# Mutating a minibinder against an IrrE N-terminal-like domain protein

The target was an IrrE N-terminal-like domain-containing protein from Pseudomonadota: MADLHLVDRIVGFLRDLGLPVHEGEVIAGFLPGIAIRGGGLVVDTARLSHPGDLLHEAGHLAVMAPAQRLQADGDVSSDGGEEMAAIAWSYAAAESLSLPLEVLFHEQGYRGQAAWLREHFRESRQGRLGVPLLVYFGMTDSPDQERDTGFPAMCHWLRPA

The starting design was a 92-residue minibinder: MENPDDLDEDLLEEVLEIAADTLGLDDIDPEDVRVIKFSSKDDDSYLVLIEYEDQFIVVFFNKDGTPQAEVMDGLTEEEAIEIFDVMVELSR

Backbone model:
Amino acid sequence: MADLHLVDRIVGFLRDLGLPVHEGEVIAGFLPGIAIRGGGLVVDTARLSHPGDLLHEAGHLAVMAPAQRLQADGDVSSDGGEEMAAIAWSYAAAESLSLPLEVLFHEQGYRGQAAWLREHFRESRQGRLGVPLLVYFGMTDSPDQERDTGFPAMCHWLRPA
Amino acid sequence: MENPDDLDEDLLEEVLEIAADTLGLDDIDPEDVRVIKFSSKDDDSYLVLIEYEDQFIVVFFNKDGTPQAEVMDGLTEEEAIEIFDVMVELSR
Repeated sequence: MADLHLVDRIVGFLRDLGLPVHEGEVIAGFLPGIAIRGGGLVVDTARLSHPGDLLHEAGHLAVMAPAQRLQADGDVSSDGGEEMAAIAWSYAAAESLSLPLEVLFHEQGYRGQAAWLREHFRESRQGRLGVPLLVYFGMTDSPDQERDTGFPAMCHWLRPA
Repeated sequence: MENPDDLDEDLLEEVLEIAADTLGLDDIDPEDVRVIKFSSKDDDSYLVLIEYEDQFIVVFFNKDGTPQAEVMDGLTEEEAIEIFDVMVELSR
């Protein structure tokens, strides 16, 4: 059973960004309690095991081109670049919500890479996984140690083109 | 992981087209590129780590998706390889 206060915070954040999020029944899917429907998410709070997975799935929607996102439903195709961009996006979202990285990069996911991802994103450095793709999509700026306008700050939470 | 020396010349040409597009270049001379690592997920999905002009670039090739590249600046080769290996694992 997921922490309902945490789920409410995450859902509120996603709705504020313009992603549709509905409560509903999710009987089958790749992640417990989450489905993609109509360019948004369906959340089954009774089945949701890891609230951070909402941010990861939202990241996939966010990094899609707008026309593709609006048509997203069920088993959408994912390429390697989209996965990396979605991961970086989800980190920026977790930072905005002040969520512990353990909520996002939990040990039940990420093919055994959760600990690596937590360390990787905690370090302030260039070349963080997926961030160059978010920059290429026009969603954020490259980190610049002389400026504080770059990642994890986001210019567009939803890919504009 | 596959040995970089086994990379098909036709695949390398596709990889360099994707990288050139991402960098805003007309083309990339294969003689200016070093292929560091290559991983095949299935028949038509690849990740390739290259070095070009002191930049490390991971090229994502997917038959069903839009090919893309991730340009990684400010890294050592060891750091780029570490990130690449994680990307391969996350893409399984």

The site on the target combined helices and loops. The helices presented largely hydrophobic side chains, including Met84, Ile87, Trp116, Leu117 and Tyr136, while glycine-rich loops around Gly80 and Gly127 offered backbone groups for hydrogen bonding. The binder met this surface mainly with its second helix and its third and fourth strands.

Every structure and every effect on binding described here was predicted by computer, and none was measured. Each variant was made from the running best, initially the starting design, and compared with it. All mutations were in the binder.

## Gly65Ile, Glu82Asn and Glu89Met

Gly65, in a loop, only grazed target Asp79. On helix 2, Glu82 hydrogen-bonded to target Trp116, and Glu89 lay against target Gln113.

For this variant, the predicted strength of binding shrank sharply. The binder docked differently, with Ile65 against target Leu133, Tyr136 and Phe137, Asn82 against target Gln113, and Met89 against target Arg111. The new hydrophobic contacts apparently did not make up for the original arrangement.

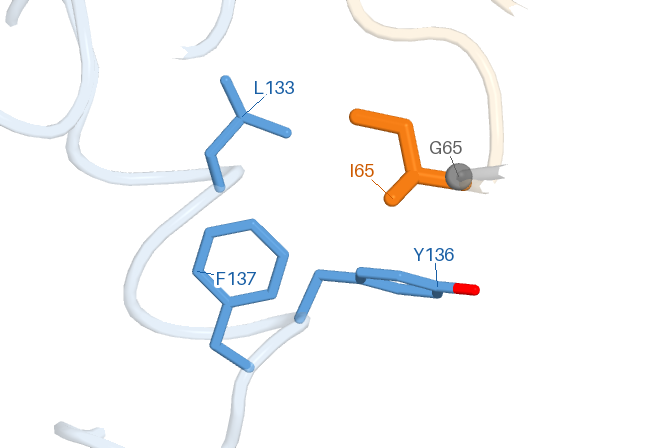
Gly65Ile near target Leu133, Tyr136 and Phe137, with the old binder overlaid on the new pose; old side chains are gray, new ones orange and target residues blue. Here and below, any dashes link polar atoms that lie close in one sampled model; the text follows the consensus of the predictions, so the two can differ.

## Phe60Gly, Glu79Asp and Arg92Trp

Phe60, on strand 3, covered target Gly80, Gly81 and Met84. Glu79, on helix 2, formed a salt bridge with target Arg125, and the terminal Arg92 contacted target Arg111.

The modelled affinity came out far behind the running best. Gly60 and Asp79 made no lasting contact, and Trp92 kept only a backbone hydrogen bond to target Arg111. Removing the ring probably left a gap, while the shorter acid seemed unable to reach its partner.

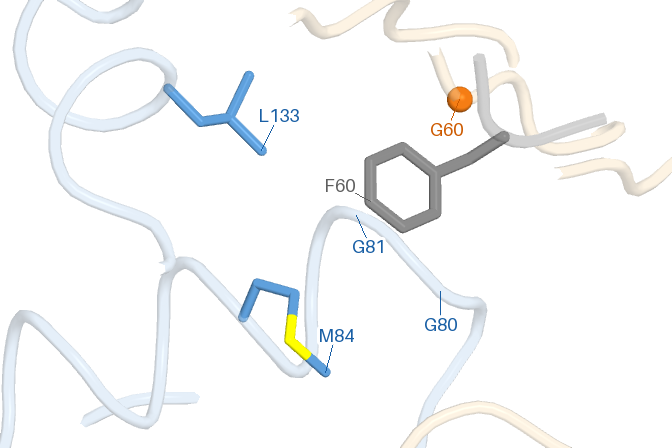
Phe60Gly with target Gly80, Gly81, Met84 and Leu133.

## Asp73Tyr and Met87Leu

Asp73, in a loop, brushed target Gln126 and Gly127. Met87, on helix 2, rested on target Met84 and Leu129.

The resulting binder was predicted to hold the target much more loosely. Both new residues kept the same neighbours, although binder Leu75 lost touch with target Gly127. These small differences did not explain so large a drop.

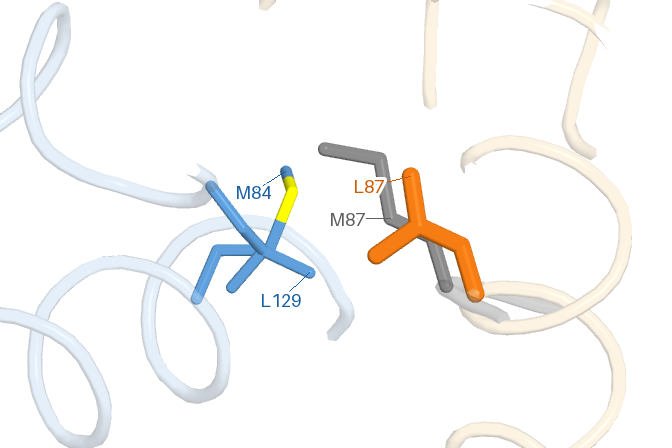
Met87Leu with target Met84 and Leu129.

## Phe60Thr, Met87Val and Glu89Gln

Phe60 and Met87 both touched target Met84, while Glu89 met target Gln113.

Under these mutations, computed affinity went down. Thr60 still reached target Gly80 and Gly81 but not Met84. Val87 kept its partners and added target Gly80, and Gln89 made only glancing contact. Binder Leu90 also came away from target Met84 and Leu117, suggesting that the smaller side chains had disturbed the hydrophobic packing.

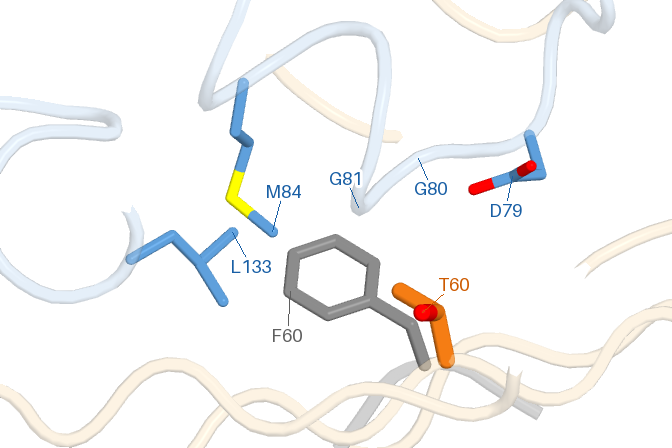
Phe60Thr with target Asp79, Gly80, Gly81, Met84 and Leu133.

## Glu70Ser and Leu90Ala

Glu70, on strand 4, hydrogen-bonded to the backbone of target Gly130 and lay against target Pro132. Leu90, on helix 2, sat in a pocket formed by target Met84, Ile87, Tyr110, Gln113 and Leu117.

Predicted affinity was greatly reduced, and the binder shifted to another pose. Ser70 bonded to the backbone of target Gly127, while Ala90 moved to target Ser78 and Glu83. Shortening both side chains probably removed anchors that set the binder's position.

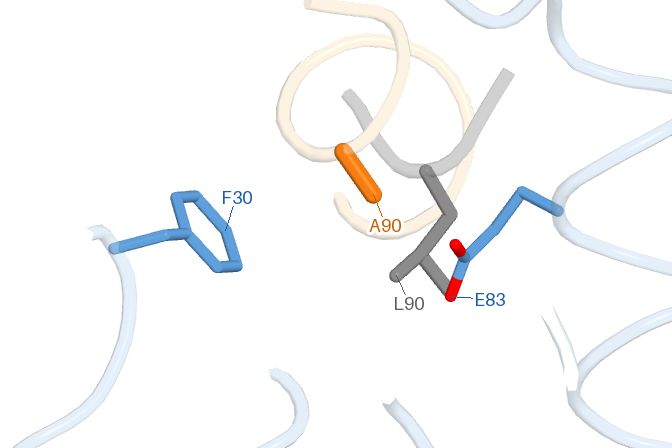
Leu90Ala with target Phe30 and Glu83, the old binder overlaid on the new pose.

## Ala69Ile, Met72Ile and Leu90Trp

On strand 4, Ala69 and Met72 lightly touched target Leu133 and Gly127, respectively. Leu90 occupied the pocket beside target Tyr110.

For this combination, modelled binding was far lower, and no reliable placement of the binder emerged. Tryptophan may have been too bulky for the pocket, but the two isoleucines could also have contributed.

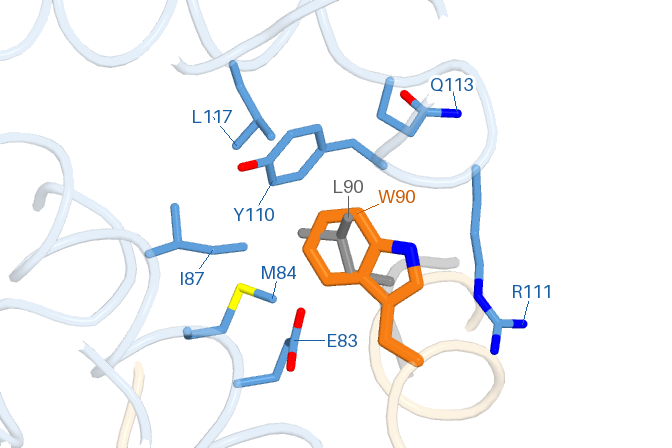
Leu90Trp with target Glu83, Met84, Ile87, Tyr110, Arg111, Gln113 and Leu117.

## Gly65Asn, Glu79Gln and Ile83Asn

Gly65 sat close to target Asp79, and binder Glu79 paired with target Arg125. Ile83, on helix 2, lay against the rings of target Trp116 and His120.

The predicted strength of binding shrank. Asn65 settled against target Asp79, but the neutral Gln79 lost the salt bridge. Asn83 left both rings and bonded to the backbone of target Gly127, probably a poor exchange for hydrophobic packing.

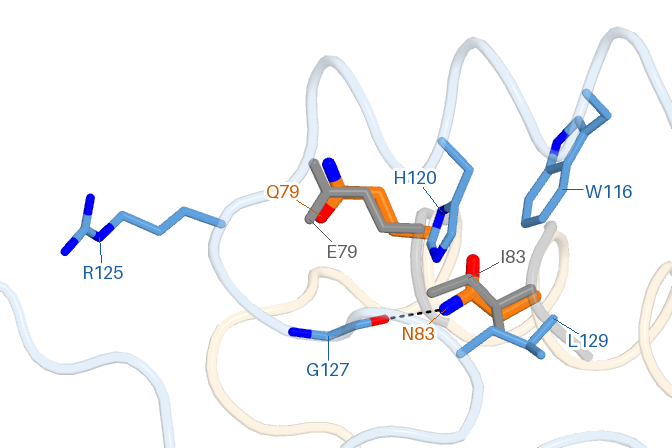
Ile83Asn and Glu79Gln with target Trp116, His120, Arg125, Gly127 and Leu129.

## Lys41His and Met72His

Lys41, on strand 1, had no consistent contact with the target. Met72 just reached target Gly127.

Set against the running best, this variant came out ahead in computed affinity, and both mutations were carried forward. His41 stayed off the interface, whereas His72 hydrogen-bonded to the backbone of target Gly127 and packed against that residue and target Pro132. A flat ring with polar nitrogens suits an exposed loop, making His72 the likelier contributor, though it was not tested alone.

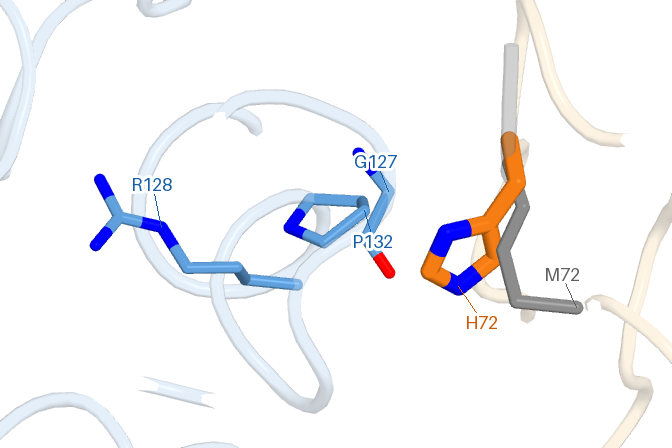
Met72His with target Gly127, Arg128 and Pro132.

## Phe60Trp, His72Met and Glu89Asp

Phe60 spanned target Gly80, Gly81 and Met84, His72 engaged target Gly127 and Pro132, and Glu89 touched target Gln113.

This design was predicted to be a much looser binder than the running best. Trp60 lost target Met84, and Met72 made no stable contact. Asp89 gained hydrogen bonds to target Arg111 and Gln113, but these apparently could not offset the lost packing.

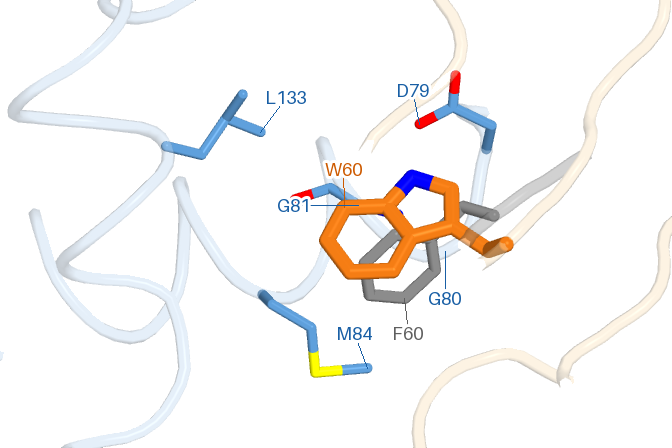
Phe60Trp with target Asp79, Gly80, Gly81, Met84 and Leu133.

## Ala19Val, Gln68Leu and Ile83Asn

Ala19, on helix 1, was not an interface residue. Gln68, on strand 4, touched target Gly81 and Leu133, and Ile83 touched target Trp116 and His120.

Under these mutations, expected affinity went down. Val19 remained out of contact, and Leu68 kept only target Leu133. Asn83 lay against target Trp116 and Leu129 but again lost His120, consistent with a polar amide fitting this patch poorly.

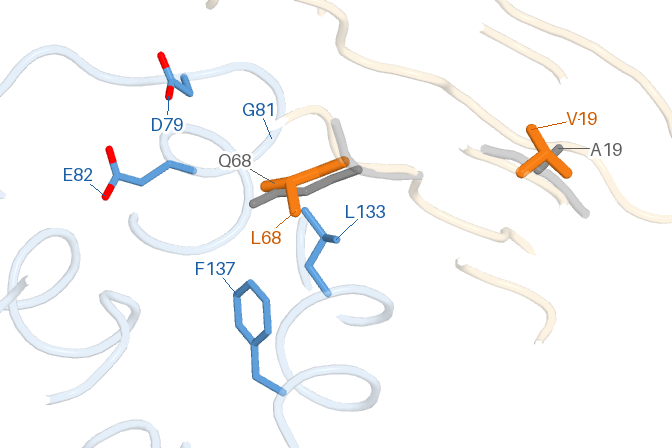
Gln68Leu and Ala19Val with target Asp79, Gly81, Glu82, Leu133 and Phe137.

## Phe60Glu and Glu70Ala

Phe60 covered the target's Gly80 loop and Met84. Glu70 bonded to target Gly130 and rested on target Pro132 and Leu133.

Modelled affinity was strongly reduced. Glu60 hydrogen-bonded to the backbone of target Gly80 and Gly81, but it lost Met84 and brought a negative charge close to target Asp79. Ala70 retained only target Pro132. Charge repulsion and lost packing probably outweighed the new bonds.

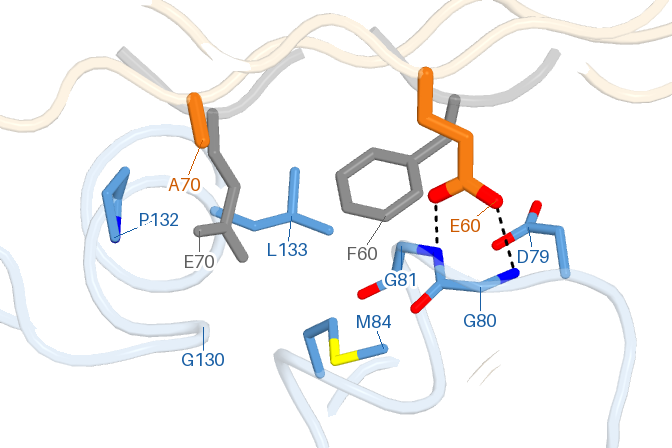
Phe60Glu and Glu70Ala with target Asp79, Gly80, Gly81, Met84, Gly130, Pro132 and Leu133.

## Thr22Ser and Gln68Leu

Thr22, on helix 1, had no persistent target contact in the running best. Gln68 lay against target Gly81 and Leu133.

Predicted binding was roughly steady, and neither mutation was kept. Ser22 skimmed target Tyr136, to which binder Asp21 gained a hydrogen bond. Leu68 kept its neighbours and added target Phe137. Leucine seemed tolerable here, which pointed toward Ile83Asn or Ala19Val as the cost in the earlier Gln68Leu variant.

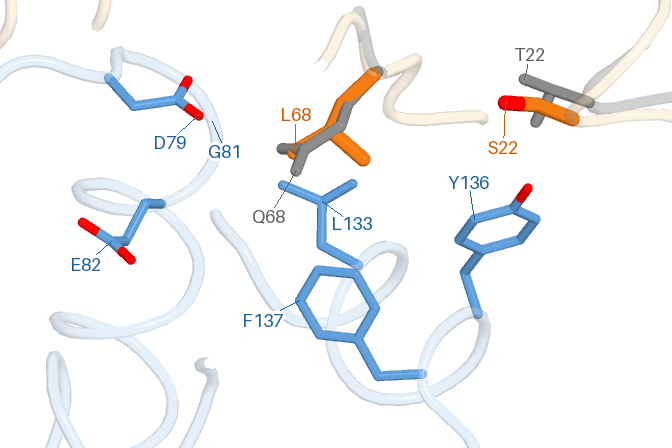
Gln68Leu and Thr22Ser with target Asp79, Gly81, Glu82, Leu133, Tyr136 and Phe137.

## Arg34Glu, Ile57Ala and Thr66Lys

Arg34, on strand 1, and Ile57, on strand 3, made no regular target contact. Thr66, in a loop, grazed target Asp79.

For this variant, the computed strength of binding grew, and it became the running best with all three mutations. Glu34 and Ala57 stayed off the interface. Lys66 packed against target Asp79 and used its backbone to hydrogen-bond to that residue and target Gly80. Binder Asn62 gained contacts with the same loop, and binder Asp21 bonded to target Tyr136.

A closer fit between the two loops was the likely reason, although the mutations were not separated. Despite their opposite charges, Lys66 and target Asp79 showed no salt bridge.

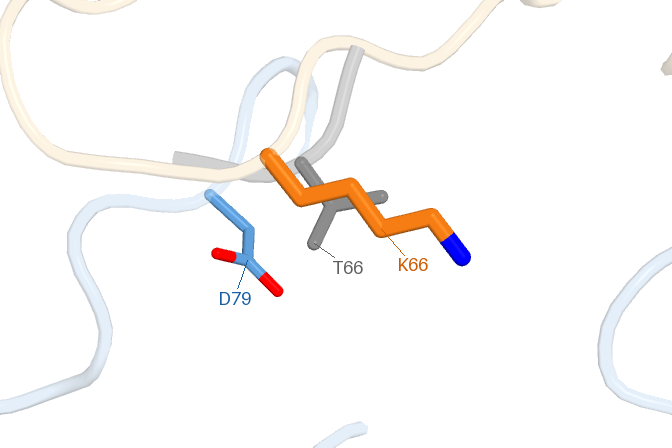
Thr66Lys with target Asp79.

## Ile83Asn, Glu89Lys and Ser91Val

Ile83 now touched target Trp116, His120 and Leu129. Glu89 met target Gln113, and Ser91, just beyond helix 2, brushed target Met84.

Predicted affinity came out far behind the running best. Asn83 bonded to the backbone of target Gly127 but lost His120. Lys89 stayed against target Gln113, and Val91 met target Gly80. Binder Asn62 also let go of target Ser78 and Asp79, so the cost may have been spread across the interface.

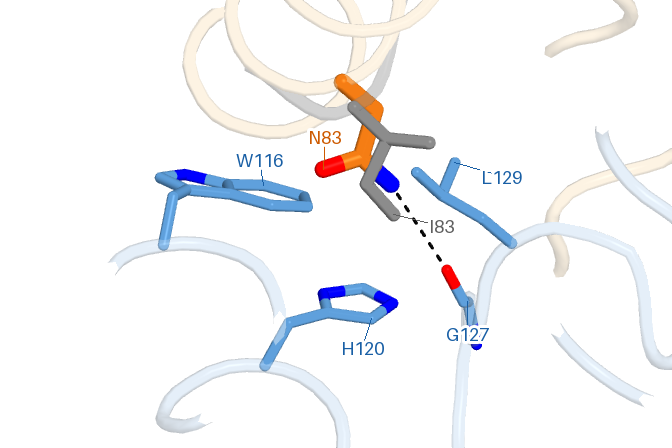
Ile83Asn with target Trp116, His120, Gly127 and Leu129.

## Glu70Pro and Ile83Met

Glu70 held the backbone of target Gly130, and Ile83 sat among target Trp116, His120 and Leu129.

The resulting binder was modelled as much looser than the running best. Pro70 touched target Pro132 and Tyr136 without the hydrogen bond, Met83 kept only target Leu129, and binder helix 1 lost target Tyr136. Proline may have distorted the strand, and methionine, though hydrophobic, did not reproduce isoleucine's fit.

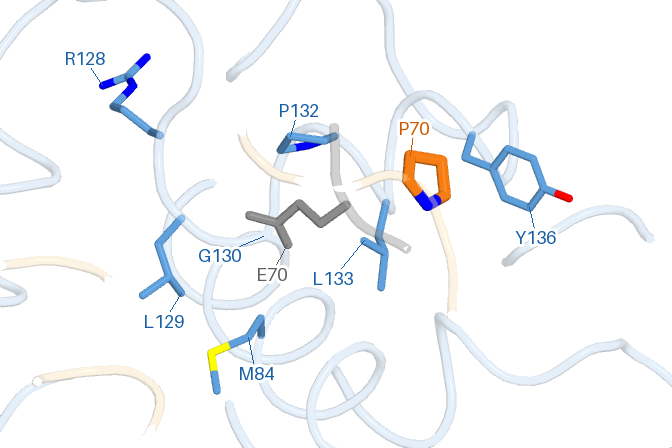
Glu70Pro with target Met84, Arg128, Leu129, Gly130, Pro132, Leu133 and Tyr136.

## Gln68Leu and Glu89Lys

By now, Gln68 hydrogen-bonded to the backbone of target Gly80 and touched target Phe137. Glu89 still lay against target Gln113.

Under this pair, expected affinity went down. Leu68 packed against target Gly81 and Phe137 but could not supply the hydrogen bond, so a previously tolerated mutation may have become costly. Lys89 kept its neighbour, yet binder Asn62 again lost target Ser78 and Asp79, leaving either mutation a possible cause.

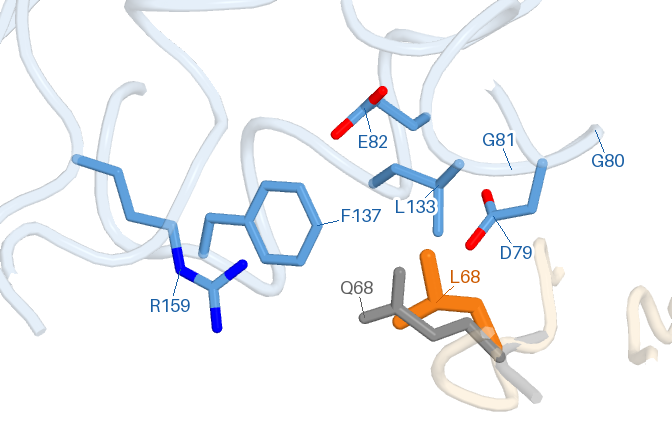
Gln68Leu with target Asp79, Gly80, Gly81, Glu82, Leu133, Phe137 and Arg159.

## Phe60Met, Leu75Lys and Leu90Ala

Phe60 and Leu90 both contacted target Met84, with Leu90 reaching into the pocket beside it. Leu75, in a loop, rested on target Gly127.

Predicted affinity was greatly reduced, and the complex could not be modelled with confidence. Altering these hydrophobic contacts together probably left too little to position the binder.

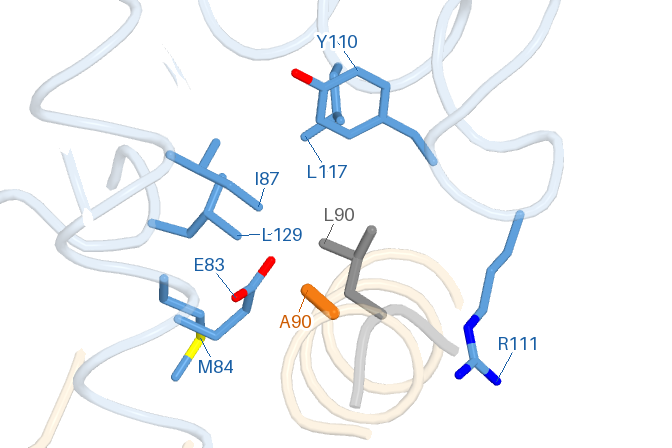
Leu90Ala with target Glu83, Met84, Ile87, Tyr110, Arg111, Leu117 and Leu129.

## The final design

The best design overall carried Arg34Glu, Lys41His, Ile57Ala, Thr66Lys and Met72His: MENPDDLDEDLLEEVLEIAADTLGLDDIDPEDVEVIKFSSHDDDSYLVLIEYEDQFAVVFFNKDGKPQAEVHDGLTEEEAIEIFDVMVELSR

It was predicted to bind better than the starting design, with a confidently modelled interface.

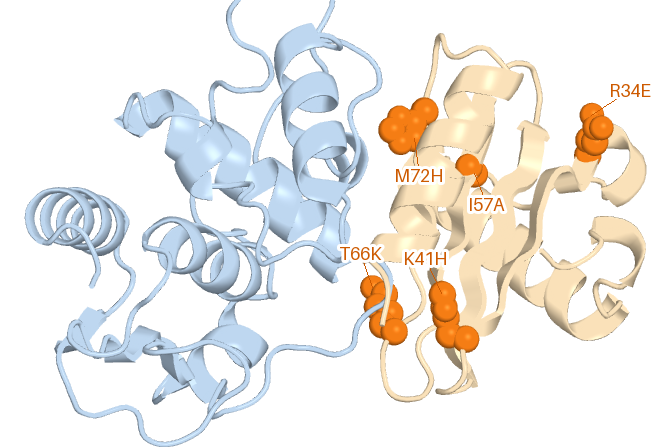
The final complex, with the target pale blue, the binder pale orange and the side chains that differ from the start as orange spheres.

## What this target wants from a binder

The predictions favored keeping well-fitted hydrophobic side chains against the target's helices: Leu90 in the pocket lined by target Met84, Ile87, Tyr110 and Leu117, Ile83 against target Trp116 and His120, Met87 on target Met84 and Leu129, and Phe60 across the target's Gly80 loop and Met84. Binder Glu82 added a hydrogen bond to target Trp116.

At the target's loops, they favored residues that could both pack and hydrogen-bond. Binder Asn62, Lys66 and Gln68 held target Ser78 to Gly80, and Glu70 held target Gly130. His72 lay against target Gly127 and Pro132, although its hydrogen bond was absent from the final model. Both predicted gains came with a closer fit at a loop that had been only lightly touched.

Because mutations always came in groups, the warnings apply to single positions only by inference. The predictions argued against shrinking or enlarging binder Phe60 or Leu90, placing an acid near target Asp79, replacing binder Ile83 with asparagine or methionine, putting lysine at binder position 89, and giving up the reach of binder Glu70.